# Antibody Fv variants against a BON domain-containing protein

The target is a BON domain-containing protein: MMTHESGKDPRSASRSKDREDLAQCIEGYIERRASGRIRDLHVVCSEDKIILQGRSRTYHAKQLAQEAALDLTDGHSLLANQIVVC

The starting Fv, with heavy (H:) and light (L:) chains each numbered sequentially: VH: EVQLVESGGGVVQPGGSLRLSCAASGFNFGHSIMHWVRQAPGKGLEWVSVITSGSYEIYYADSVKGRFSISRDDSKNSLYLQMNSLRTEDTALYYCAKINPYALRDPSGRLTLSNVWGQGTTVTVSS VL: QSVLTQPPSASGTPGQRVTISCSGSSSNIGRSSVNWYQQLPGTAPKLLIYSNNNRPSGVPDRFSGSKSGTSASLAISGLQSEDEADYYCAAYEGTFILVFGGGTKLTVL

This is the structural model for those sequences.
Amino acid sequence: MMTHESGKDPRSASRSKDREDLAQCIEGYIERRASGRIRDLHVVCSEDKIILQGRSRTYHAKQLAQEAALDLTDGHSLLANQIVVC
Amino acid sequence: EVQLVESGGGVVQPGGSLRLSCAASGFNFGHSIMHWVRQAPGKGLEWVSVITSGSYEIYYADSVKGRFSISRDDSKNSLYLQMNSLRTEDTALYYCAKINPYALRDPSGRLTLSNVWGQGTTVTVSS
Amino acid sequence: QSVLTQPPSASGTPGQRVTISCSGSSSNIGRSSVNWYQQLPGTAPKLLIYSNNNRPSGVPDRFSGSKSGTSASLAISGLQSEDEADYYCAAYEGTFILVFGGGTKLTVL
Repeated sequence: MMTHESGKDPRSASRSKDREDLAQCIEGYIERRASGRIRDLHVVCSEDKIILQGRSRTYHAKQLAQEAALDLTDGHSLLANQIVVC
Repeated sequence: EVQLVESGGGVVQPGGSLRLSCAASGFNFGHSIMHWVRQAPGKGLEWVSVITSGSYEIYYADSVKGRFSISRDDSKNSLYLQMNSLRTEDTALYYCAKINPYALRDPSGRLTLSNVWGQGTTVTVSS
Repeated sequence: QSVLTQPPSASGTPGQRVTISCSGSSSNIGRSSVNWYQQLPGTAPKLLIYSNNNRPSGVPDRFSGSKSGTSASLAISGLQSEDEADYYCAAYEGTFILVFGGGTKLTVL
């Protein structure tokens, strides 16, 4: 028999911290794979997708960022690559 | 069906070499993070090495650094461990494992952790 | 010489609650999620708890995990004879280096 805490699911707080940790891991890996070529890099991990944000001068660096994220997400997560090439 | 099958274990003398193989099926091996983990008889789990996609990053436990070399061949869905200068303390059951560092959503939207192990291959280093 | 420290053994009687501790450092448990593995004799480790306190499908809810600071704990309530196994905690040092506890042999009396 499971007893629920009023108003909050204890697993919700743990999942939020895990998403923050994953986002930091993806950011660090992208920085290494793209050799720092993604400016204003920010990774958002929501419940149903992973979003890459930032600016790049080349499509190649944008592609490297995507590959790094796919490596850490087992190639199966919903990934939105919003890095702008400009 | 996701499977990992190790092979190449055997009995060797100290100072000898062995090459372990791990055949992978049922998942996208090219985007996987792959580990070797060993377990000496009657002892606990000891991480040995990791290789990321494209061999971009590779790390070793201090106990094997300089003697063991991890590699992968994505065209053959295979992971390898070359073990040189073997010592008696390298005697263990060697597992190949696919382990993500964090939980991820699968195609159905469920948060799961990818964690797949083979059955292991035995390495015995003795005179 | 495990990176994470666990008691080498634990025991309980059927129906009791048992906890297994796991102590690490700021470079591993303090910065990464903790996983727990169950290993029955002669088998590969099986994932029991992931991301500190989540259960994979098929793991009974009497297994629970927690993490505080640089330490983690596995709790088993309603202990059953089939829970007799070796238990390992695991965490990451950085992104890709996996570190294990020394394992705890749980005996059900």

All structures and binding outcomes here are computed predictions, and none comes from an experiment.

Step 1. L:S51->N, in CDR-L2, is predicted to be neutral. The serine only grazes target S14 and D18, and the slightly longer asparagine only grazes D18. One small polar side chain replaces another without forming a firm contact, and the starting design remains the parent.

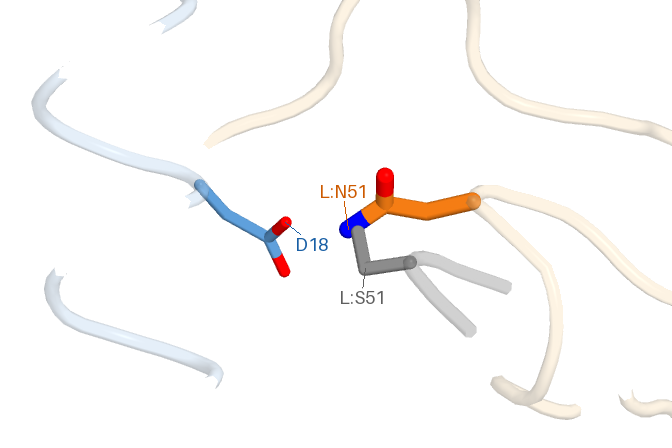
L:S51->N near target D18, with the old side chain in gray, the new one in orange and the target in blue. Dashes in these pictures mark polar contacts in a single prediction; some don't hold up in repeat predictions, and the text doesn't count them.

Step 2. H:T52->D, in CDR-H2, scores level with the parent and is not kept. Aspartate preserves the hydrogen bond to target Y29, packs against it and forms a salt bridge with target R33. However, it also lies near the negative target D71, and H:Y56 loses its hydrogen bonds to the target backbone. The gains and costs may cancel.

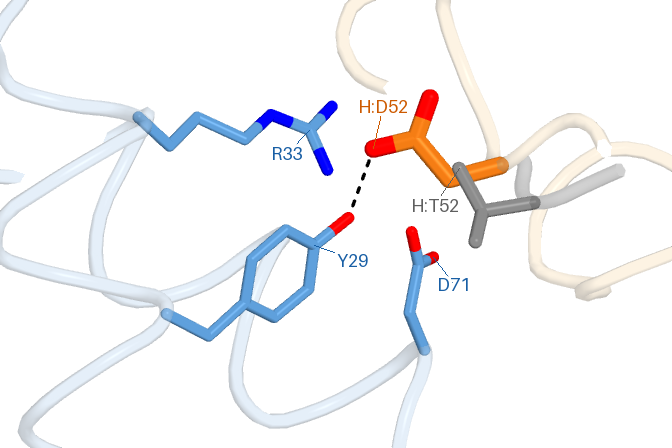
H:T52->D among target Y29, R33 and D71.

Step 3. L:R31->K, in CDR-L1, is predicted to be harmless. Arginine just reaches target D21, while lysine keeps the positive charge but makes no lasting contact. So faint an interaction probably contributes little, and the parent is unchanged.

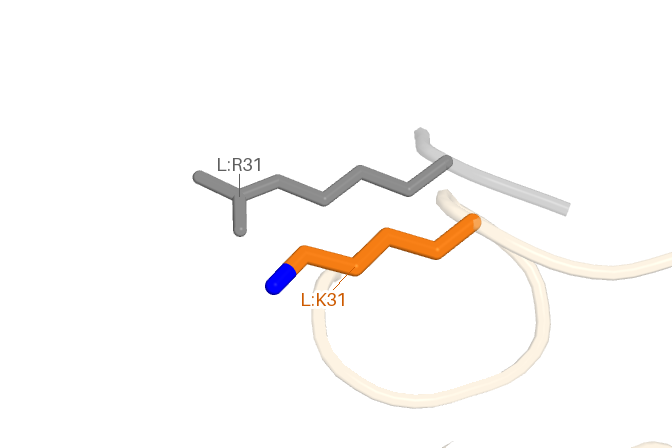
L:R31->K, with no target residue close enough to be drawn.

Step 4. H:E57->F, in CDR-H2, is disfavored by the calculation and is dropped. Glutamate lies against target Y29 and R32 and forms a salt bridge with the arginine. The variant has no reliable modelled pose, so its contacts cannot be read. Phenylalanine both removes the charge and adds a bulky, nonpolar ring, which may be hard to fit here.

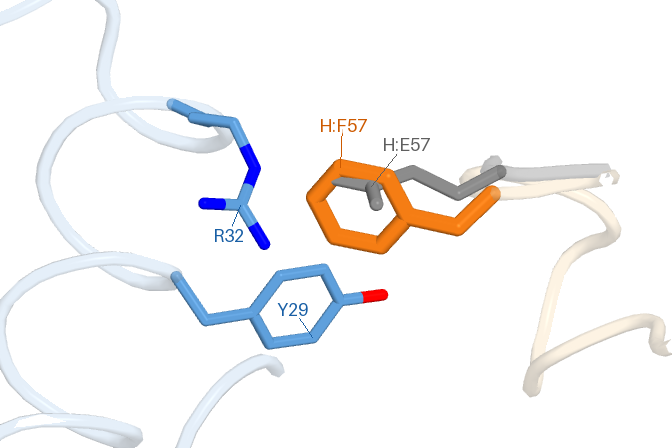
H:E57->F laid onto the parent's pose, beside target Y29 and R32.

Step 5. With H:S53->W in CDR-H2 and H:P101->I in CDR-H3, the Fv is predicted to bind worse. In the parent, the serine hydrogen-bonds to target D71 and the proline rests on target L72. The variant cannot be placed with confidence. Tryptophan may crowd its site, or losing proline may loosen the loop, but the pair does not separate these possibilities. Neither mutation is kept.

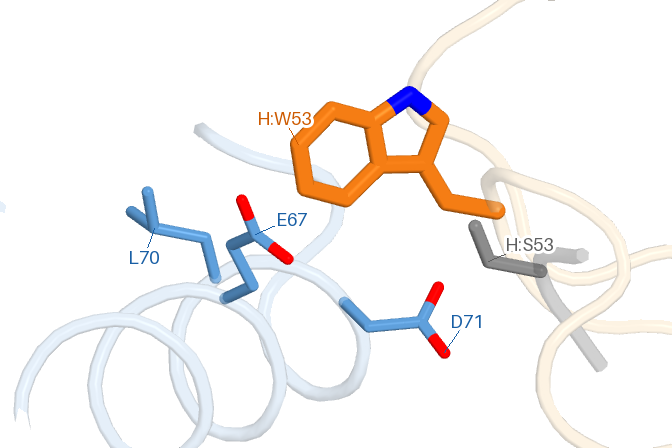
H:S53->W with target E67, L70 and D71.

Step 6. L:S33->H, in CDR-L1, is neither favored nor disfavored by the calculation. Histidine retains the serine's hydrogen bond to target D18 and adds packing against the same residue. The extra contact brings no clear predicted advantage, so serine stays.

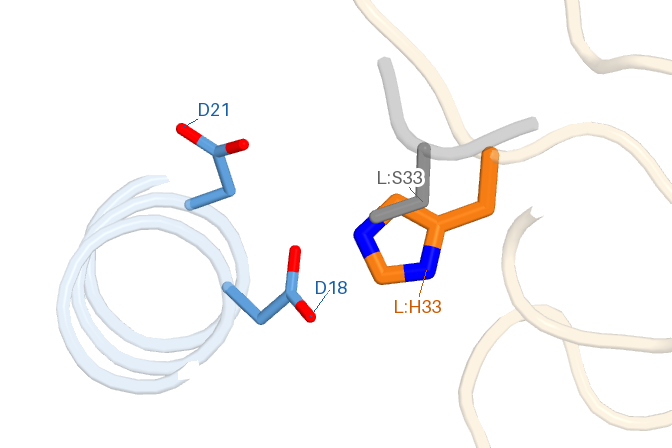
L:S33->H beside target D18 and D21.

Step 7. H:N100->R and H:L104->E, both in CDR-H3, are together predicted to be neutral. Where asparagine skims target D74, arginine forms a salt bridge with it and hydrogen-bonds to the backbone of target L72. Glutamate keeps the leucine's contact with target T73 and adds hydrogen bonds to target S77 and the backbone of target H76. The cost of stripping water from charged groups may offset these gains. The parent stands.

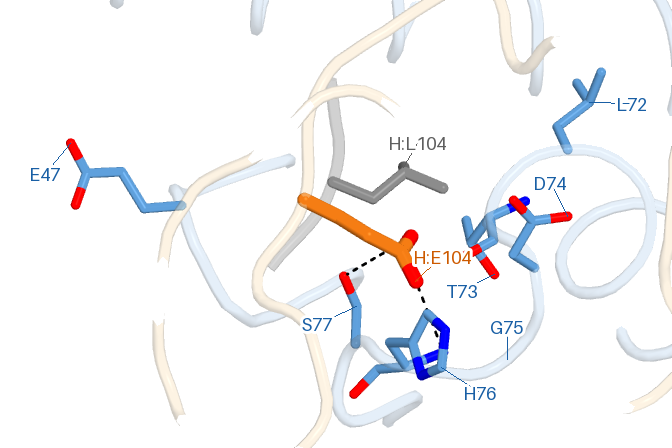
H:L104->E with target E47 and the stretch from L72 to S77.

Step 8. H:S53->E, in CDR-H2, is predicted to be deleterious and is set aside. Serine sits against target D71 and hydrogen-bonds to it, whereas the glutamate variant yields no dependable pose. A plausible reading is that the longer side chain lacks room, with repulsion from target D71 and E67 perhaps adding to the cost.

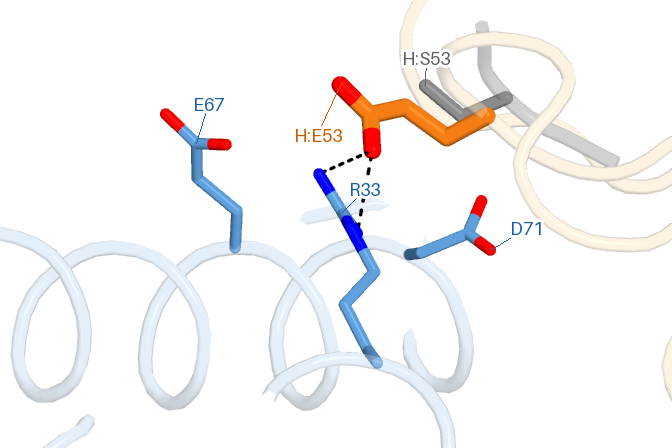
H:S53->E among target R33, E67 and D71.

Step 9. H:S114->K, in CDR-H3, scores about the same as the parent, which is retained. Serine has a marginal contact with target D74, and lysine finds no stable partner despite its complementary charge. Elsewhere, H:I33 and L:T95 gain packing on target L72, while contacts with target C25 and E47 are lost. A nearby opposite charge does not guarantee a salt bridge.

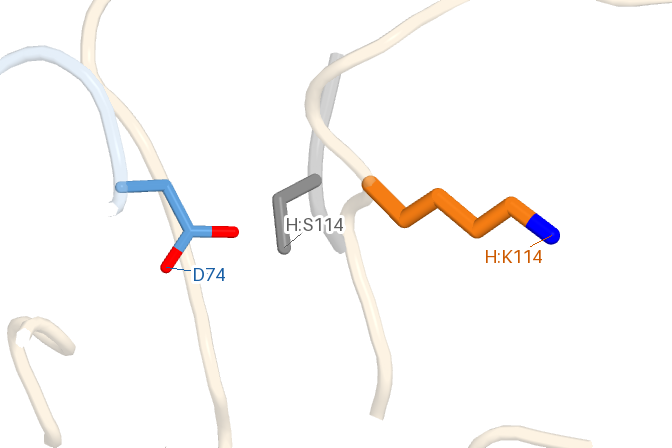
H:S114->K near target D74.

Step 10. H:E57->S, in CDR-H2, is predicted to be harmless, though it is not adopted. Serine gives up the salt bridge to target R32 and only brushes target Y29. The pose shifts, bringing new packing on target I50, D71 and H76 that may compensate. Since the charge can go, the result in step 4 more likely reflects the phenylalanine ring.

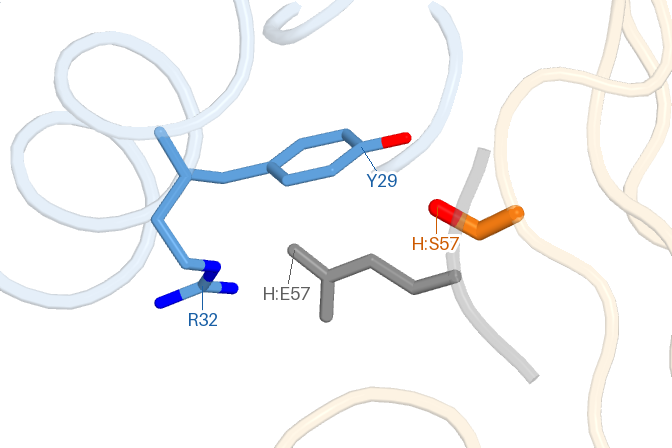
H:E57->S beside target Y29 and R32.

Step 11. Combining H:Y56->D in CDR-H2 with H:Y102->V in CDR-H3 is predicted to be harmful. H:Y56 covers target Y29, R32 and R33 and hydrogen-bonds to the backbone there, while H:Y102 lies along target D21, L22 and C25. No trustworthy pose emerges for the variant. Smaller side chains probably cannot fill these helical surfaces, although either mutation could be responsible. Both are discarded.

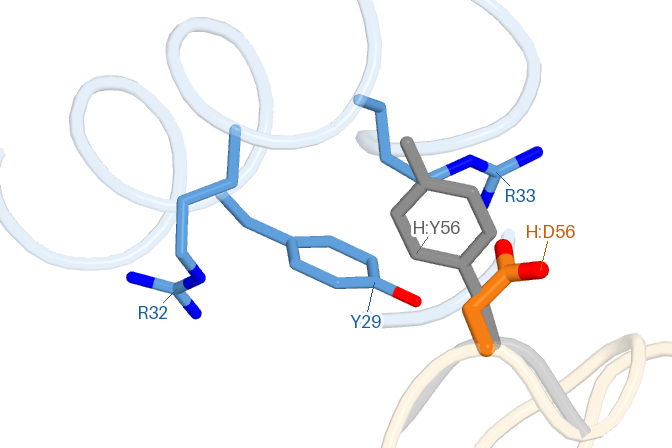
H:Y56->D laid onto the parent's pose, with target Y29, R32 and R33.

Step 12. With H:G54->A in CDR-H2 and H:Y102->F in CDR-H3, the Fv is predicted to bind better and becomes the parent. Neither glycine nor alanine holds a target contact, and phenylalanine meets target D21, L22 and C25 just as tyrosine does. The contacts therefore do not explain the gain. Alanine might steady its loop, or a ring without a hydroxyl might suit the partly nonpolar patch, but neither mutation is tested alone.

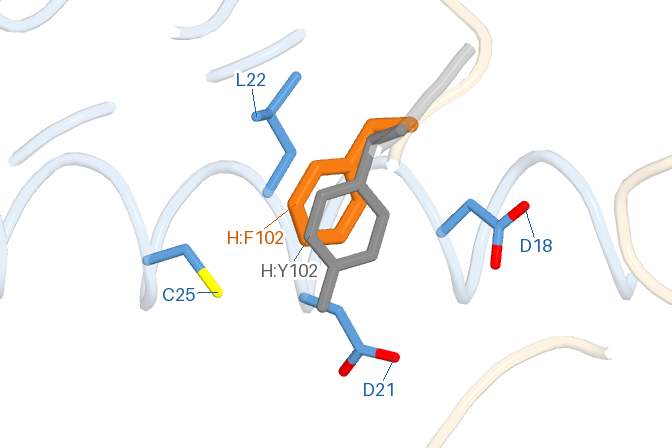
H:Y102->F with target D18, D21, L22 and C25.

Step 13. H:R105->Y, in CDR-H3, is predicted to be beneficial and is carried forward. In this parent, arginine makes only glancing contact with target E47 and D48. Tyrosine instead lies against target R15, which also gains a hydrogen bond from the backbone of H:G109. An uncharged ring is plausibly a better neighbor for that arginine than another positive charge. Elsewhere, L:N54 gains a hydrogen bond to target S14, and L:S33 loses its bond to target D18.

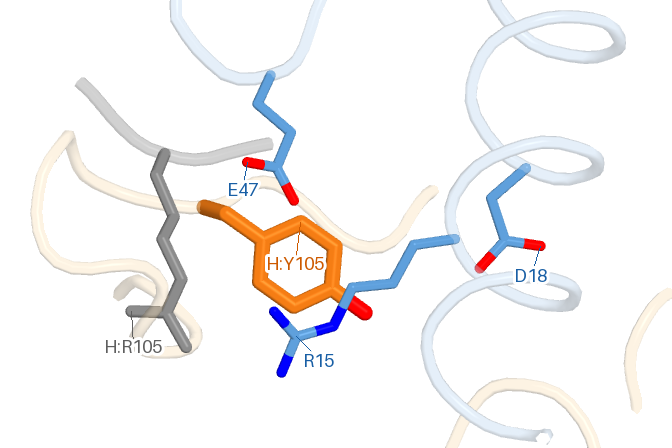
H:R105->Y among target R15, D18 and E47.

Step 14. L:N54->Y, in CDR-L2, scores below the parent. Asparagine rests against target R11 and hydrogen-bonds to target S14. Tyrosine keeps that bond but packs against target K8 and R15 instead, and the pose shifts. Accommodating the larger ring may require a less favorable arrangement, and asparagine is retained.

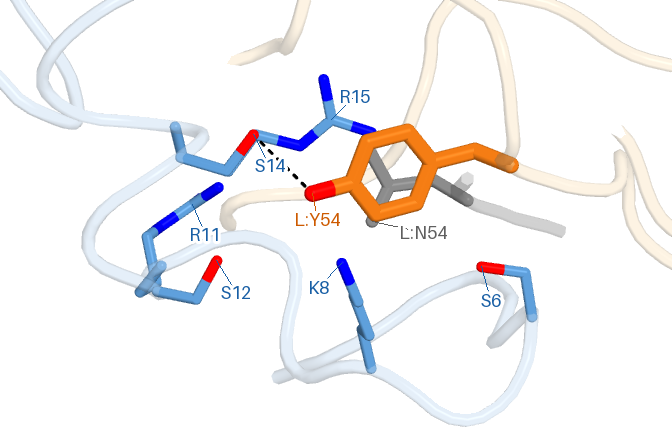
L:N54->Y with target K8, R11, S14 and R15 among the residues drawn.

Step 15. The calculation disfavors H:N100->L, in CDR-H3. In the current parent, asparagine hydrogen-bonds to target D74 and the backbone of target L72. Leucine is similar in size and still touches D74, but its side chain cannot form hydrogen bonds, and contacts made by H:H31, H:L104 and H:G109 also lapse. Together with the arginine tolerated in step 7, this suggests a site for a hydrogen-bond donor. Asparagine stays.

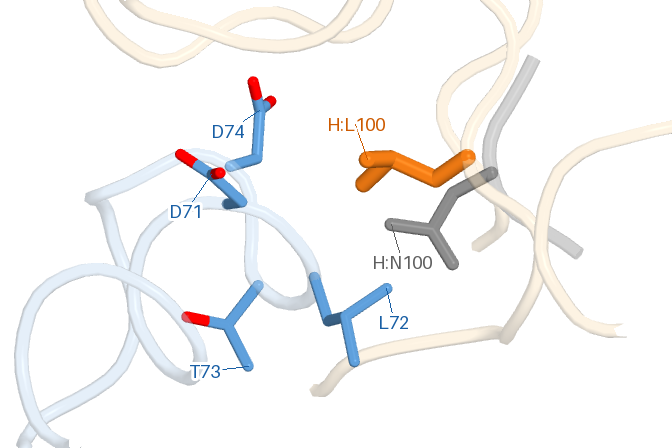
H:N100->L beside target D71, L72, T73 and D74.

Step 16. H:S53->H in CDR-H2 and H:Y105->Q in CDR-H3 give a variant that is predicted to bind worse and is not kept. Histidine presses against target E67 and D71 and bonds to D71 through its backbone, while neighboring H:T52 loses its hydrogen bond to target Y29. Glutamine only skims target R15, where tyrosine packs. Crowding in one loop and lost packing in the other could each contribute.

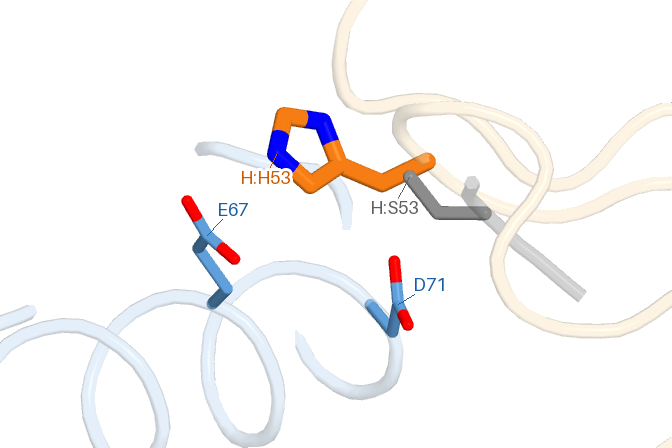
H:S53->H near target E67 and D71.

Step 17. H:T52->S in CDR-H2, paired with L:T95->R in CDR-L3, scores far below the parent, which stays in place. H:T52 hydrogen-bonds to target Y29, and L:T95 lightly touches target C25 and L72. The variant has no credible pose. A long, charged arginine may fit poorly beside those nonpolar residues, but a cost from the milder serine mutation cannot be excluded.

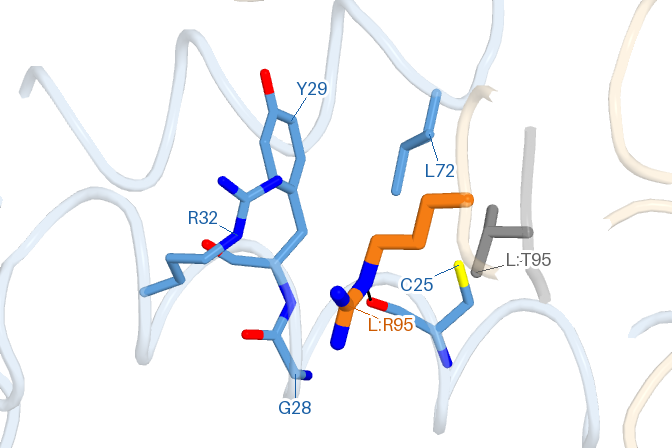
L:T95->R with target C25, G28, Y29, R32 and L72.

Step 18. With H:S53->G, in CDR-H2, the Fv is predicted to bind far better and becomes the parent. Glycine gives up the serine's hydrogen bond to target D71 and only grazes target Y29, R33 and D71, while H:Y56 gains packing on target R32. Removing the side chain may let the loop settle more comfortably or adopt backbone angles that suit glycine. This fits the poorer predictions for variants carrying glutamate, histidine or tryptophan here.

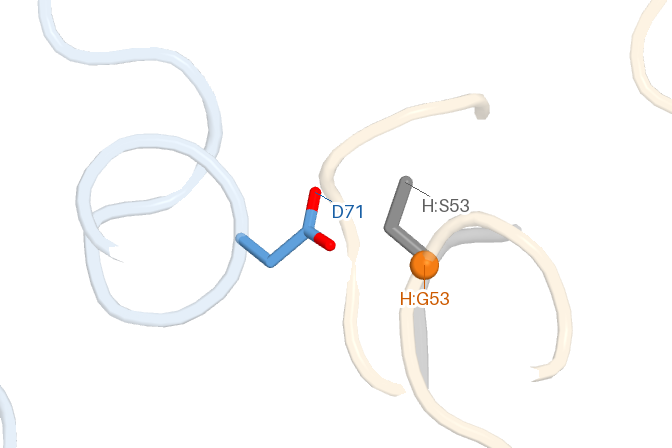
H:S53->G beside target D71.

The best design overall carries H:S53->G, H:G54->A, H:Y102->F and H:R105->Y, and is predicted to bind far better than the start, with a confidently modelled interface: VH: EVQLVESGGGVVQPGGSLRLSCAASGFNFGHSIMHWVRQAPGKGLEWVSVITGASYEIYYADSVKGRFSISRDDSKNSLYLQMNSLRTEDTALYYCAKINPFALYDPSGRLTLSNVWGQGTTVTVSS VL: QSVLTQPPSASGTPGQRVTISCSGSSSNIGRSSVNWYQQLPGTAPKLLIYSNNNRPSGVPDRFSGSKSGTSASLAISGLQSEDEADYYCAAYEGTFILVFGGGTKLTVL

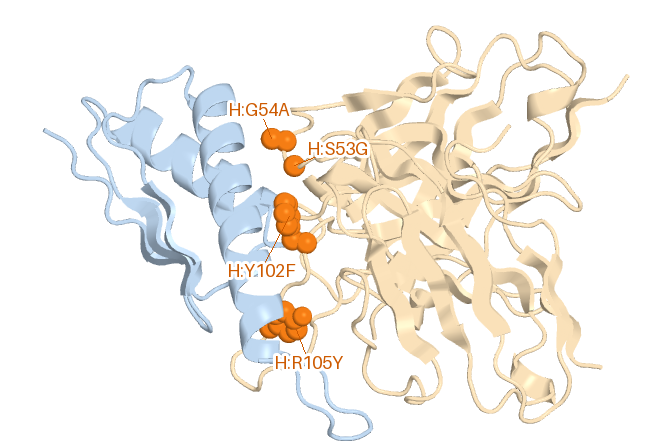
The whole final complex, with the target in pale blue, the Fv in pale orange and the side chains that differ from the start as orange spheres.

Against this target, the predictions favor aromatic side chains laid along the helices. H:Y56 covers target Y29, R32 and R33, H:F102 meets target D21, L22 and C25, and H:Y105 rests on target R15. L:F96, which is never varied, spans target Y29 and L72, with the small L:T95 beside it on target C25.

Around target D71 and D74, the favored design uses polar partners. H:H31 hydrogen-bonds to D71, H:K98 forms a salt bridge with D74, and H:N100 supplies hydrogen bonds that leucine cannot replace. In CDR-H2, H:T52 bonds to target Y29 and H:E57 pairs with target R32, although aspartate and serine, respectively, are tolerated there. The largest predicted gain comes from glycine at H:53, where room or backbone freedom appears to matter more than a hydrogen bond.

The predictions argue against larger side chains at H:53, phenylalanine at H:57, leucine at H:100 and tyrosine at L:54. Less certainly, because the evidence comes from paired mutations, they also disfavor shrinking the aromatic contacts or placing arginine at L:95. Added salt bridges bring no clear benefit in this series, and the calculation prefers well-placed rings, a donor facing target D74 and a compact CDR-H2 beside target D71.